Biochemist: A lone arginine stands among the many glutamates at this site on our target, an HPr-rel-A system PqqD family protein from Marinobacterium. The binder is a nanobody, numbered sequentially rather than by an antibody scheme.

Target: MDELRWYLDFSYAEASRRWQDGAVVFHPLSGDTFELNDLADHLLCCLDGQNPQTTESLIGQAAALYVEIEELPRIVGDTLHLLQECQLVRAL

Starting nanobody: QLQLVESGGGLVQAGGSLRLSCTASGSAKSMGWFRQGPGKEREFVAVIIGSDGRPYYVDSVKGRFTISRDNAKNTLYLQMNSLKSEDTAVYYCAAAGRGGKEMDYWGKGTRVTVSS

How do they meet?

Structural biologist: Every structure and outcome here is computed, and none reflects a measured affinity. Binder D59 pairs with that arginine, target R5, while the binder's F34, F44 and Y56 lie against the target helix running from E56 to Y66.

Biochemist: The first round substitutes K29Y and R54S in the binder. What happens?

Structural biologist: Predicted binding is reduced. Binder K29 has a salt bridge to target E70, whereas R54 only grazes target E56. The variant cannot be placed reliably. Removing positive charges opposite an acidic surface may hurt, but the two effects are inseparable.

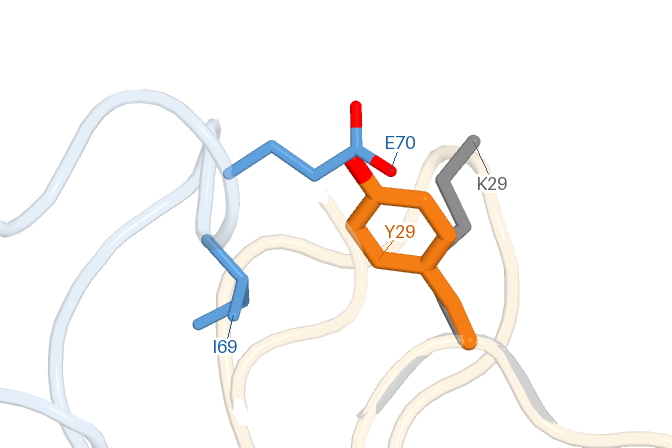
K29Y near target I69 and E70, overlaid on the earlier pose, with the old side chain gray, the new one orange and target residues blue. The close-ups each come from a single predicted structure, whose polar contacts are dashed; a bond that most other predictions lack is treated as absent in the text.

Biochemist: What about G100M with E102D, in the binder's CDR3 loop?

Structural biologist: A predicted loss. Beforehand, G100 skims target V67 and E68, and E102 rests on target L65. Aspartate has less reach, but with no dependable pose the cause stays open.

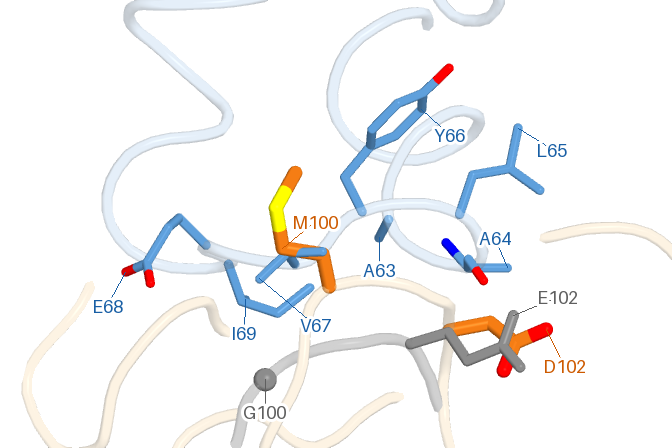
G100M and E102D overlaid on the earlier pose, beside target A63 through I69.

Biochemist: And I49N with Y56L?

Structural biologist: The modelled interface deteriorates sharply. Both original residues lie against target P73, and Y56 also covers target E56 and I59. No convincing pose emerges, perhaps because a polar amide and a smaller leucine together leave too little nonpolar surface.

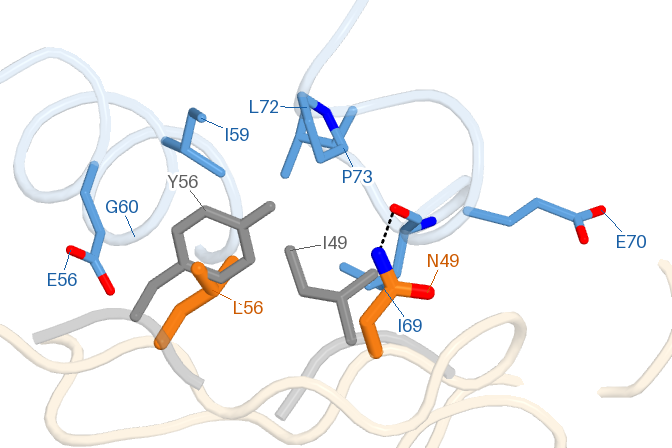
I49N and Y56L with target residues including E56, I59 and P73.

Biochemist: How does K29P with Y56N fare?

Structural biologist: Predicted binding is reduced. Proline cannot supply the charge facing target E70, and asparagine lacks the ring that covers target I59 and P73. Either could matter, and the variant's placement is uncertain.

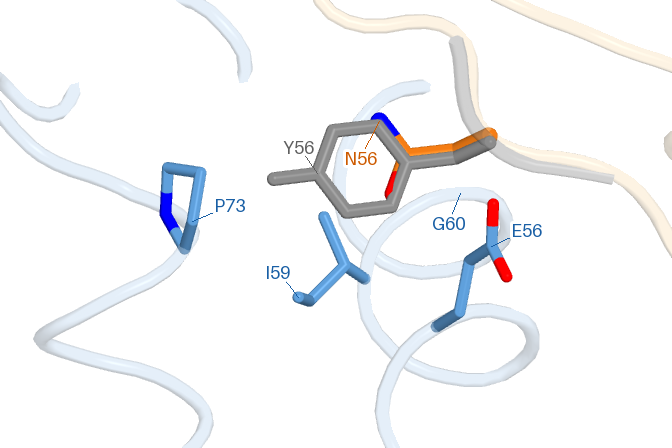
Y56N beside target E56, I59, G60 and P73.

Biochemist: What does I49L do alone?

Structural biologist: It brings a predicted gain and becomes the incumbent, the design that subsequent substitutions build on. Leucine keeps isoleucine's contact with target P73 and also reaches target A63. Moving the branch farther from the backbone apparently gives a better fit at the same size.

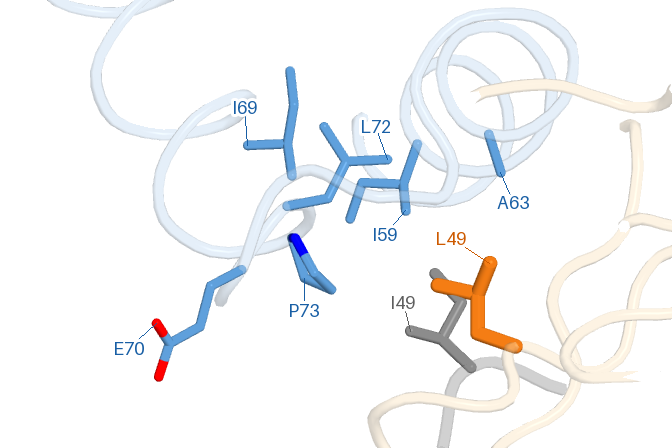
I49L among target residues including I59, A63 and P73.

Biochemist: Next, G100R with E102G?

Structural biologist: The modelled interface improves, and both are carried forward. Position 100 gives up a backbone hydrogen bond to target E68, with arginine only brushing the target. Position 102 trades packing on target L65 for light contact along A63 to E68. Binder K101 gains a backbone bond to target E68, while L49 leaves target A63. Less negative charge or a freer backbone could help, though this round cannot apportion the credit.

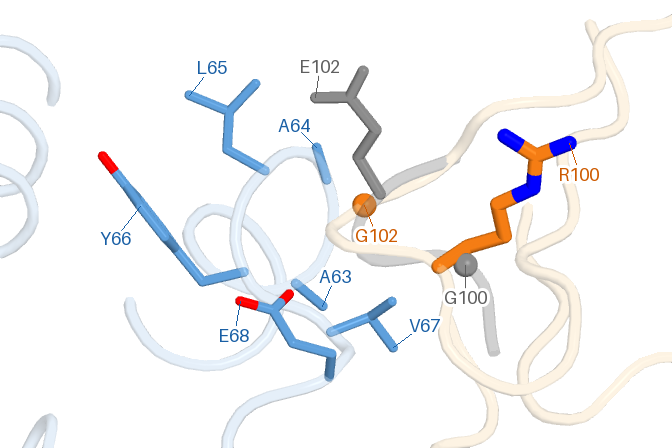
G100R and E102G alongside target A63 through E68.

Biochemist: What follows from Y56I?

Structural biologist: A large predicted loss. Tyrosine spans target E56, I59 and P73, and with isoleucine no trustworthy pose remains. Since this substitution stands alone, it suggests that hydrophobicity is insufficient here without tyrosine's reach and flat ring.

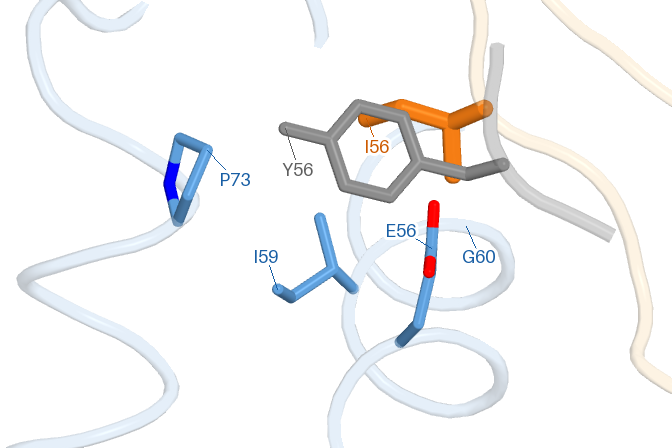
Y56I facing target E56, I59, G60 and P73.

Biochemist: And M103F?

Structural biologist: Predicted binding is improved, giving a new incumbent. Methionine contacts target A64 through packing and a backbone bond, whereas phenylalanine spreads across A63, A64 and V67. Those small nonpolar side chains plausibly make a good bed for a ring. Binder K101 loses its backbone bonds to target V67 and E68, but G102 gains one to E68. Binder D59 also meets target S57, and K29's salt bridge to target E70 reappears.

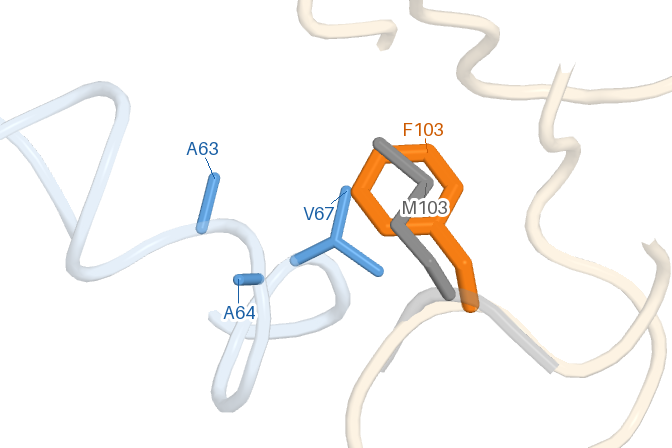
M103F against target A63, A64 and V67.

Biochemist: How does R100L compare?

Structural biologist: The modelled interface deteriorates. Either side chain scarcely reaches target E68, so local packing explains little. The differences lie elsewhere: binder K29 loses its salt bridge to target E70, and G102 its bond to target E68.

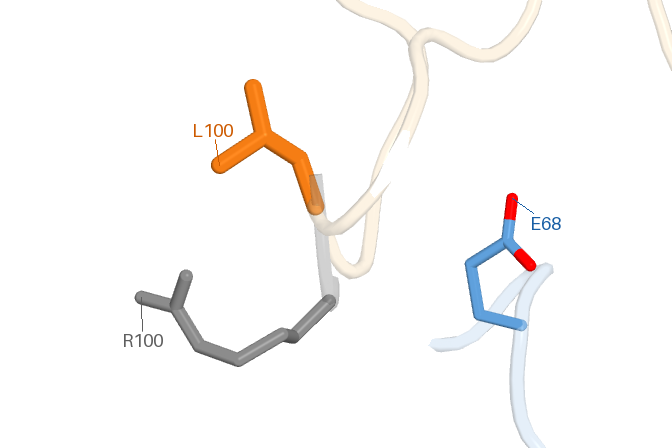
R100L near target E68.

Biochemist: And R100S at the same position?

Structural biologist: Also a predicted loss. Serine, like arginine, makes only glancing contact. Binder K101 regains backbone bonds to target V67 and E68, but G102 releases target E68, F103 leaves target V67 and D59 leaves target S57. The loop seems to settle differently.

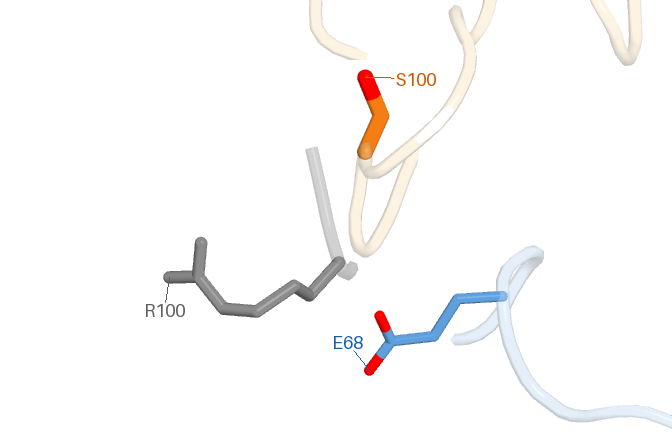
R100S near target E68.

Biochemist: What does G102L give?

Structural biologist: Predicted binding is greatly reduced. The incumbent's glycine hydrogen-bonds through its backbone to target L65 and E68. Leucine replaces those bonds with packing on L65, and the binder's K29 salt bridge and D59 packing on target S57 disappear. A side chain may obstruct the close backbone approach.

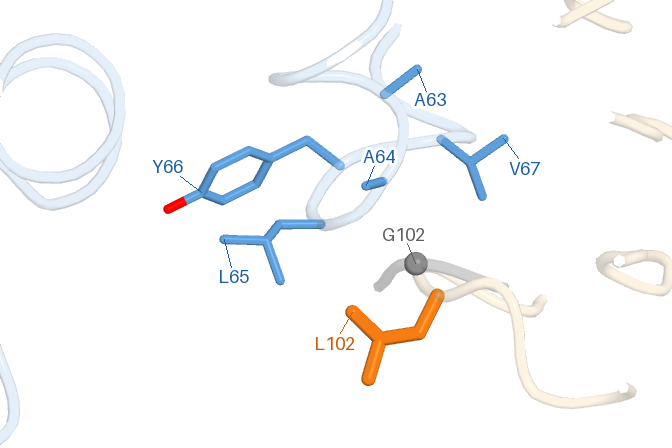
G102L beside target A63 through V67.

Biochemist: F103Y adds a hydroxyl. What is the result?

Structural biologist: The modelled interface deteriorates. The ring keeps target V67 but loses A63 and A64, and the pose shifts. Binder S30 now meets target V67, F44 replaces F34 on target A64, and K29 loses its salt bridge. The hydroxyl is probably hard to accommodate on this nonpolar patch.

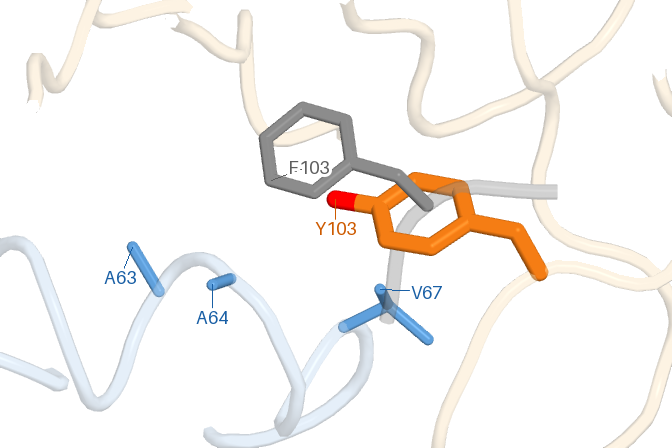
F103Y with target A63, A64 and V67.

Biochemist: What about R100G, restoring the starting residue?

Structural biologist: Predicted binding is essentially unchanged, and the incumbent keeps arginine. Both residues merely graze target E68. This suggests that E102G drove the earlier paired gain. Why glycine matches arginine when leucine and serine do not is unclear from this position's contacts.

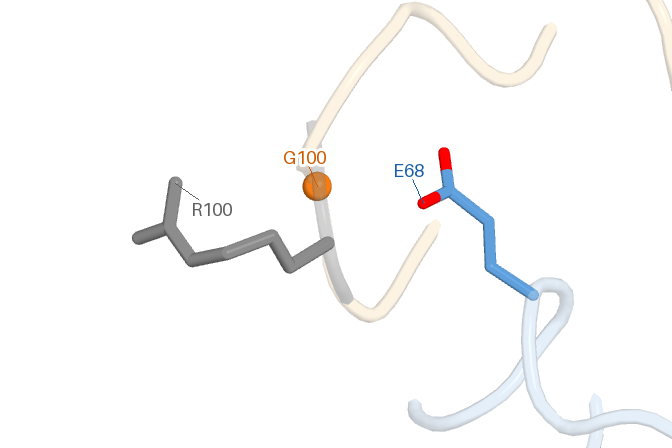
R100G near target E68.

Biochemist: And L49Y together with G102R?

Structural biologist: A steep predicted loss. Position 49 leaves target P73 for A63, V67 and L72, and hydrogen-bonds to the target backbone at Y66 and I69. Meanwhile, arginine loses glycine's bonds to target L65 and E68, and binder K29's salt bridge breaks. New contacts need not make a better interface, although tyrosine's own effect is unresolved.

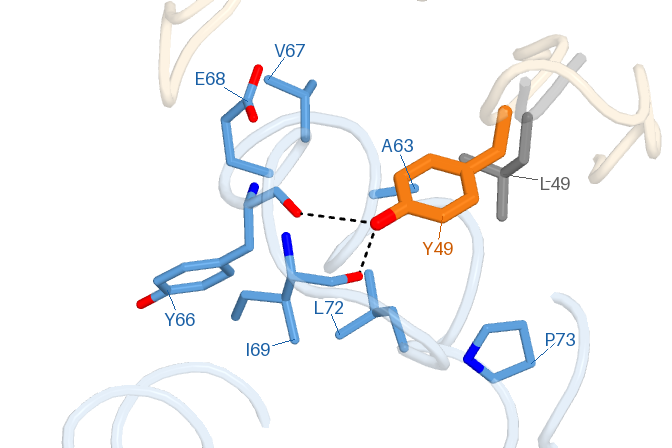
L49Y among target residues including A63, Y66, V67, I69, L72 and P73.

Biochemist: How does S51N, in the binder's CDR2 loop, turn out?

Structural biologist: Predicted binding is reduced. Serine nestles against target E70 and hydrogen-bonds to its backbone, while asparagine only skims I69 to E71. Binder G102 also loses its bond to target E68, as K101 gains bonds there and at V67. The longer amide probably cannot reproduce serine's geometry.

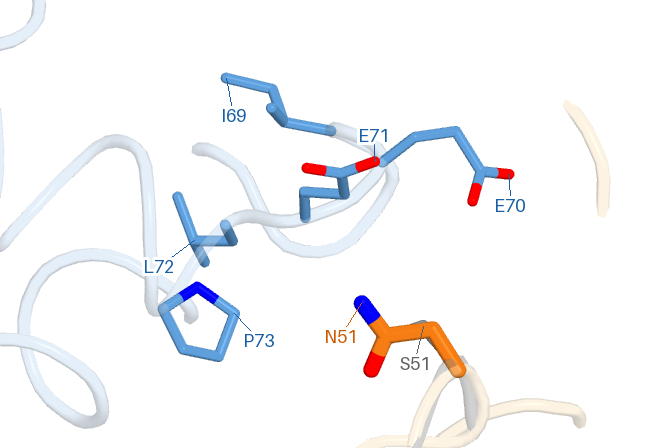
S51N alongside target I69 through P73.

Biochemist: And S51T?

Structural biologist: The modelled interface deteriorates markedly. Threonine retains a hydroxyl yet loses the bond to target E70. Binder K29's salt bridge and G102's bond to target E68 go too. The added methyl may keep the hydroxyl from lining up with the target backbone.

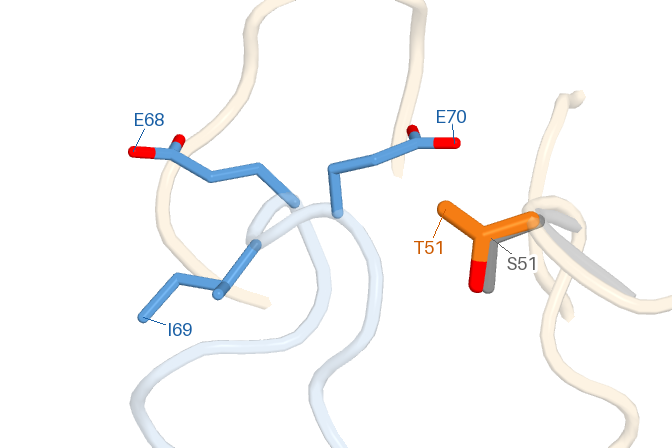
S51T beside target E68, I69 and E70.

Biochemist: What happens with F103I?

Structural biologist: There is a large predicted loss. Isoleucine packs and makes a backbone bond at target A64, much as methionine does, but misses A63 and V67. The binder's K29, D59 and G102 contacts that arrived with phenylalanine vanish. A short, branched side chain seems unable to span the patch.

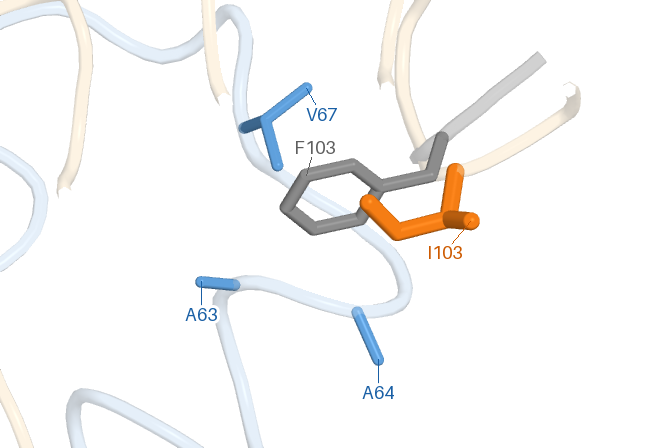
F103I against target A63, A64 and V67.

Biochemist: What about S51R?

Structural biologist: Predicted binding is strongly reduced. Serine's hold on target E70 is lost, and arginine finds no lasting partner despite the nearby glutamates. Binder R54 gains a salt bridge to target E56, but K29 loses its own. Fit appears to matter more than charge here.

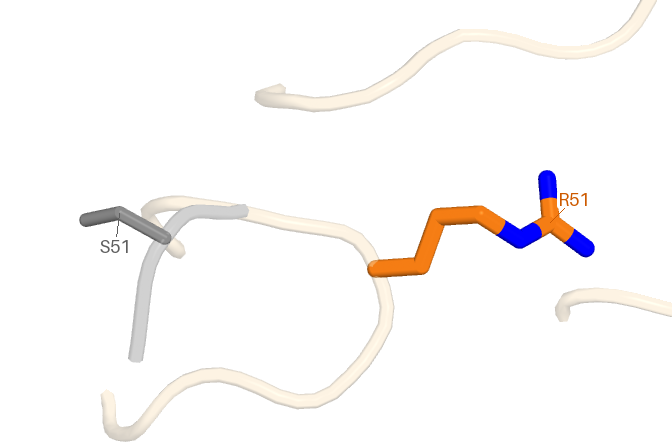
S51R with the old binder overlaid on the new pose and no target residue near enough to draw.

Biochemist: And G102R alone?

Structural biologist: A large predicted loss again. Like leucine, arginine leans on target L65 in place of glycine's backbone bonds to L65 and E68. Binder K101 gains a bond to target V67, while D59 stops packing against target S57. This substitution could therefore account for the loss when paired with L49Y.

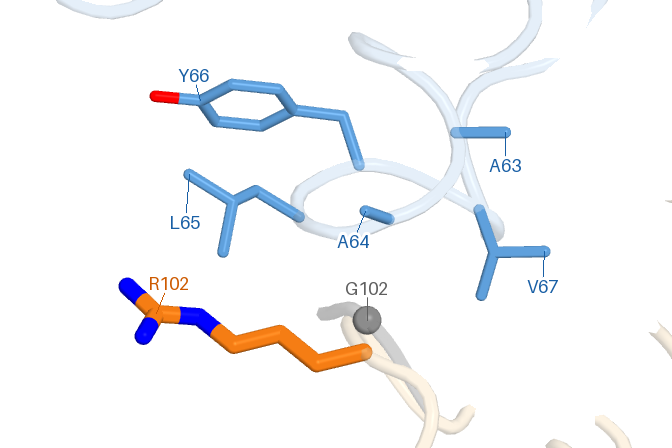
G102R beside target A63 through V67.

Biochemist: Which design comes out best overall?

Structural biologist: The incumbent carrying I49L, G100R, E102G and M103F. Its predicted binding is greatly improved over the start, and its interface is modelled with confidence.

Final nanobody: QLQLVESGGGLVQAGGSLRLSCTASGSAKSMGWFRQGPGKEREFVAVILGSDGRPYYVDSVKGRFTISRDNAKNTLYLQMNSLKSEDTAVYYCAAAGRGRKGFDYWGKGTRVTVSS

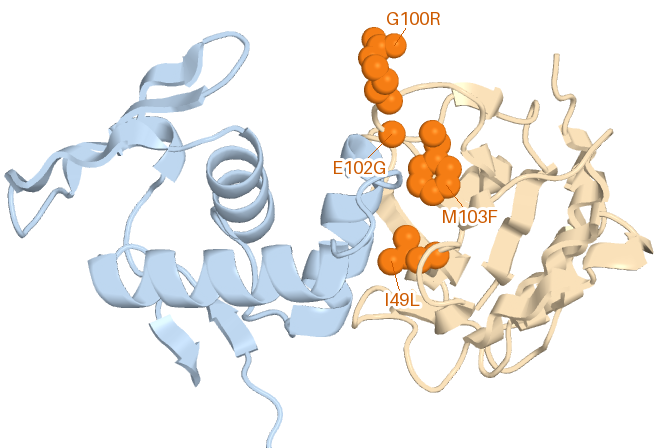
The whole final complex, with the target pale blue, the binder pale orange and side chains that differ from the start as orange spheres.

Biochemist: So what does this target want from a binder?

Structural biologist: The predictions favor closely fitted nonpolar packing: phenylalanine at binder 103 over target A63, A64 and V67, leucine at 49 against target P73, and tyrosine at 56 across target E56, I59 and P73. They also favor small residues that hydrogen-bond to the target's backbone, with glycine at binder 102 and serine at 51.

Around these, the model pairs binder K29 with target E70, K62 with target E3 and E56, and D59 with target R5, though no round isolates those charges. Binder 100 accepts arginine or glycine better than leucine or serine. Above all, the predictions argue against enlarging 51 or 102, removing the ring at 56 or 103, or adding a hydroxyl to F103.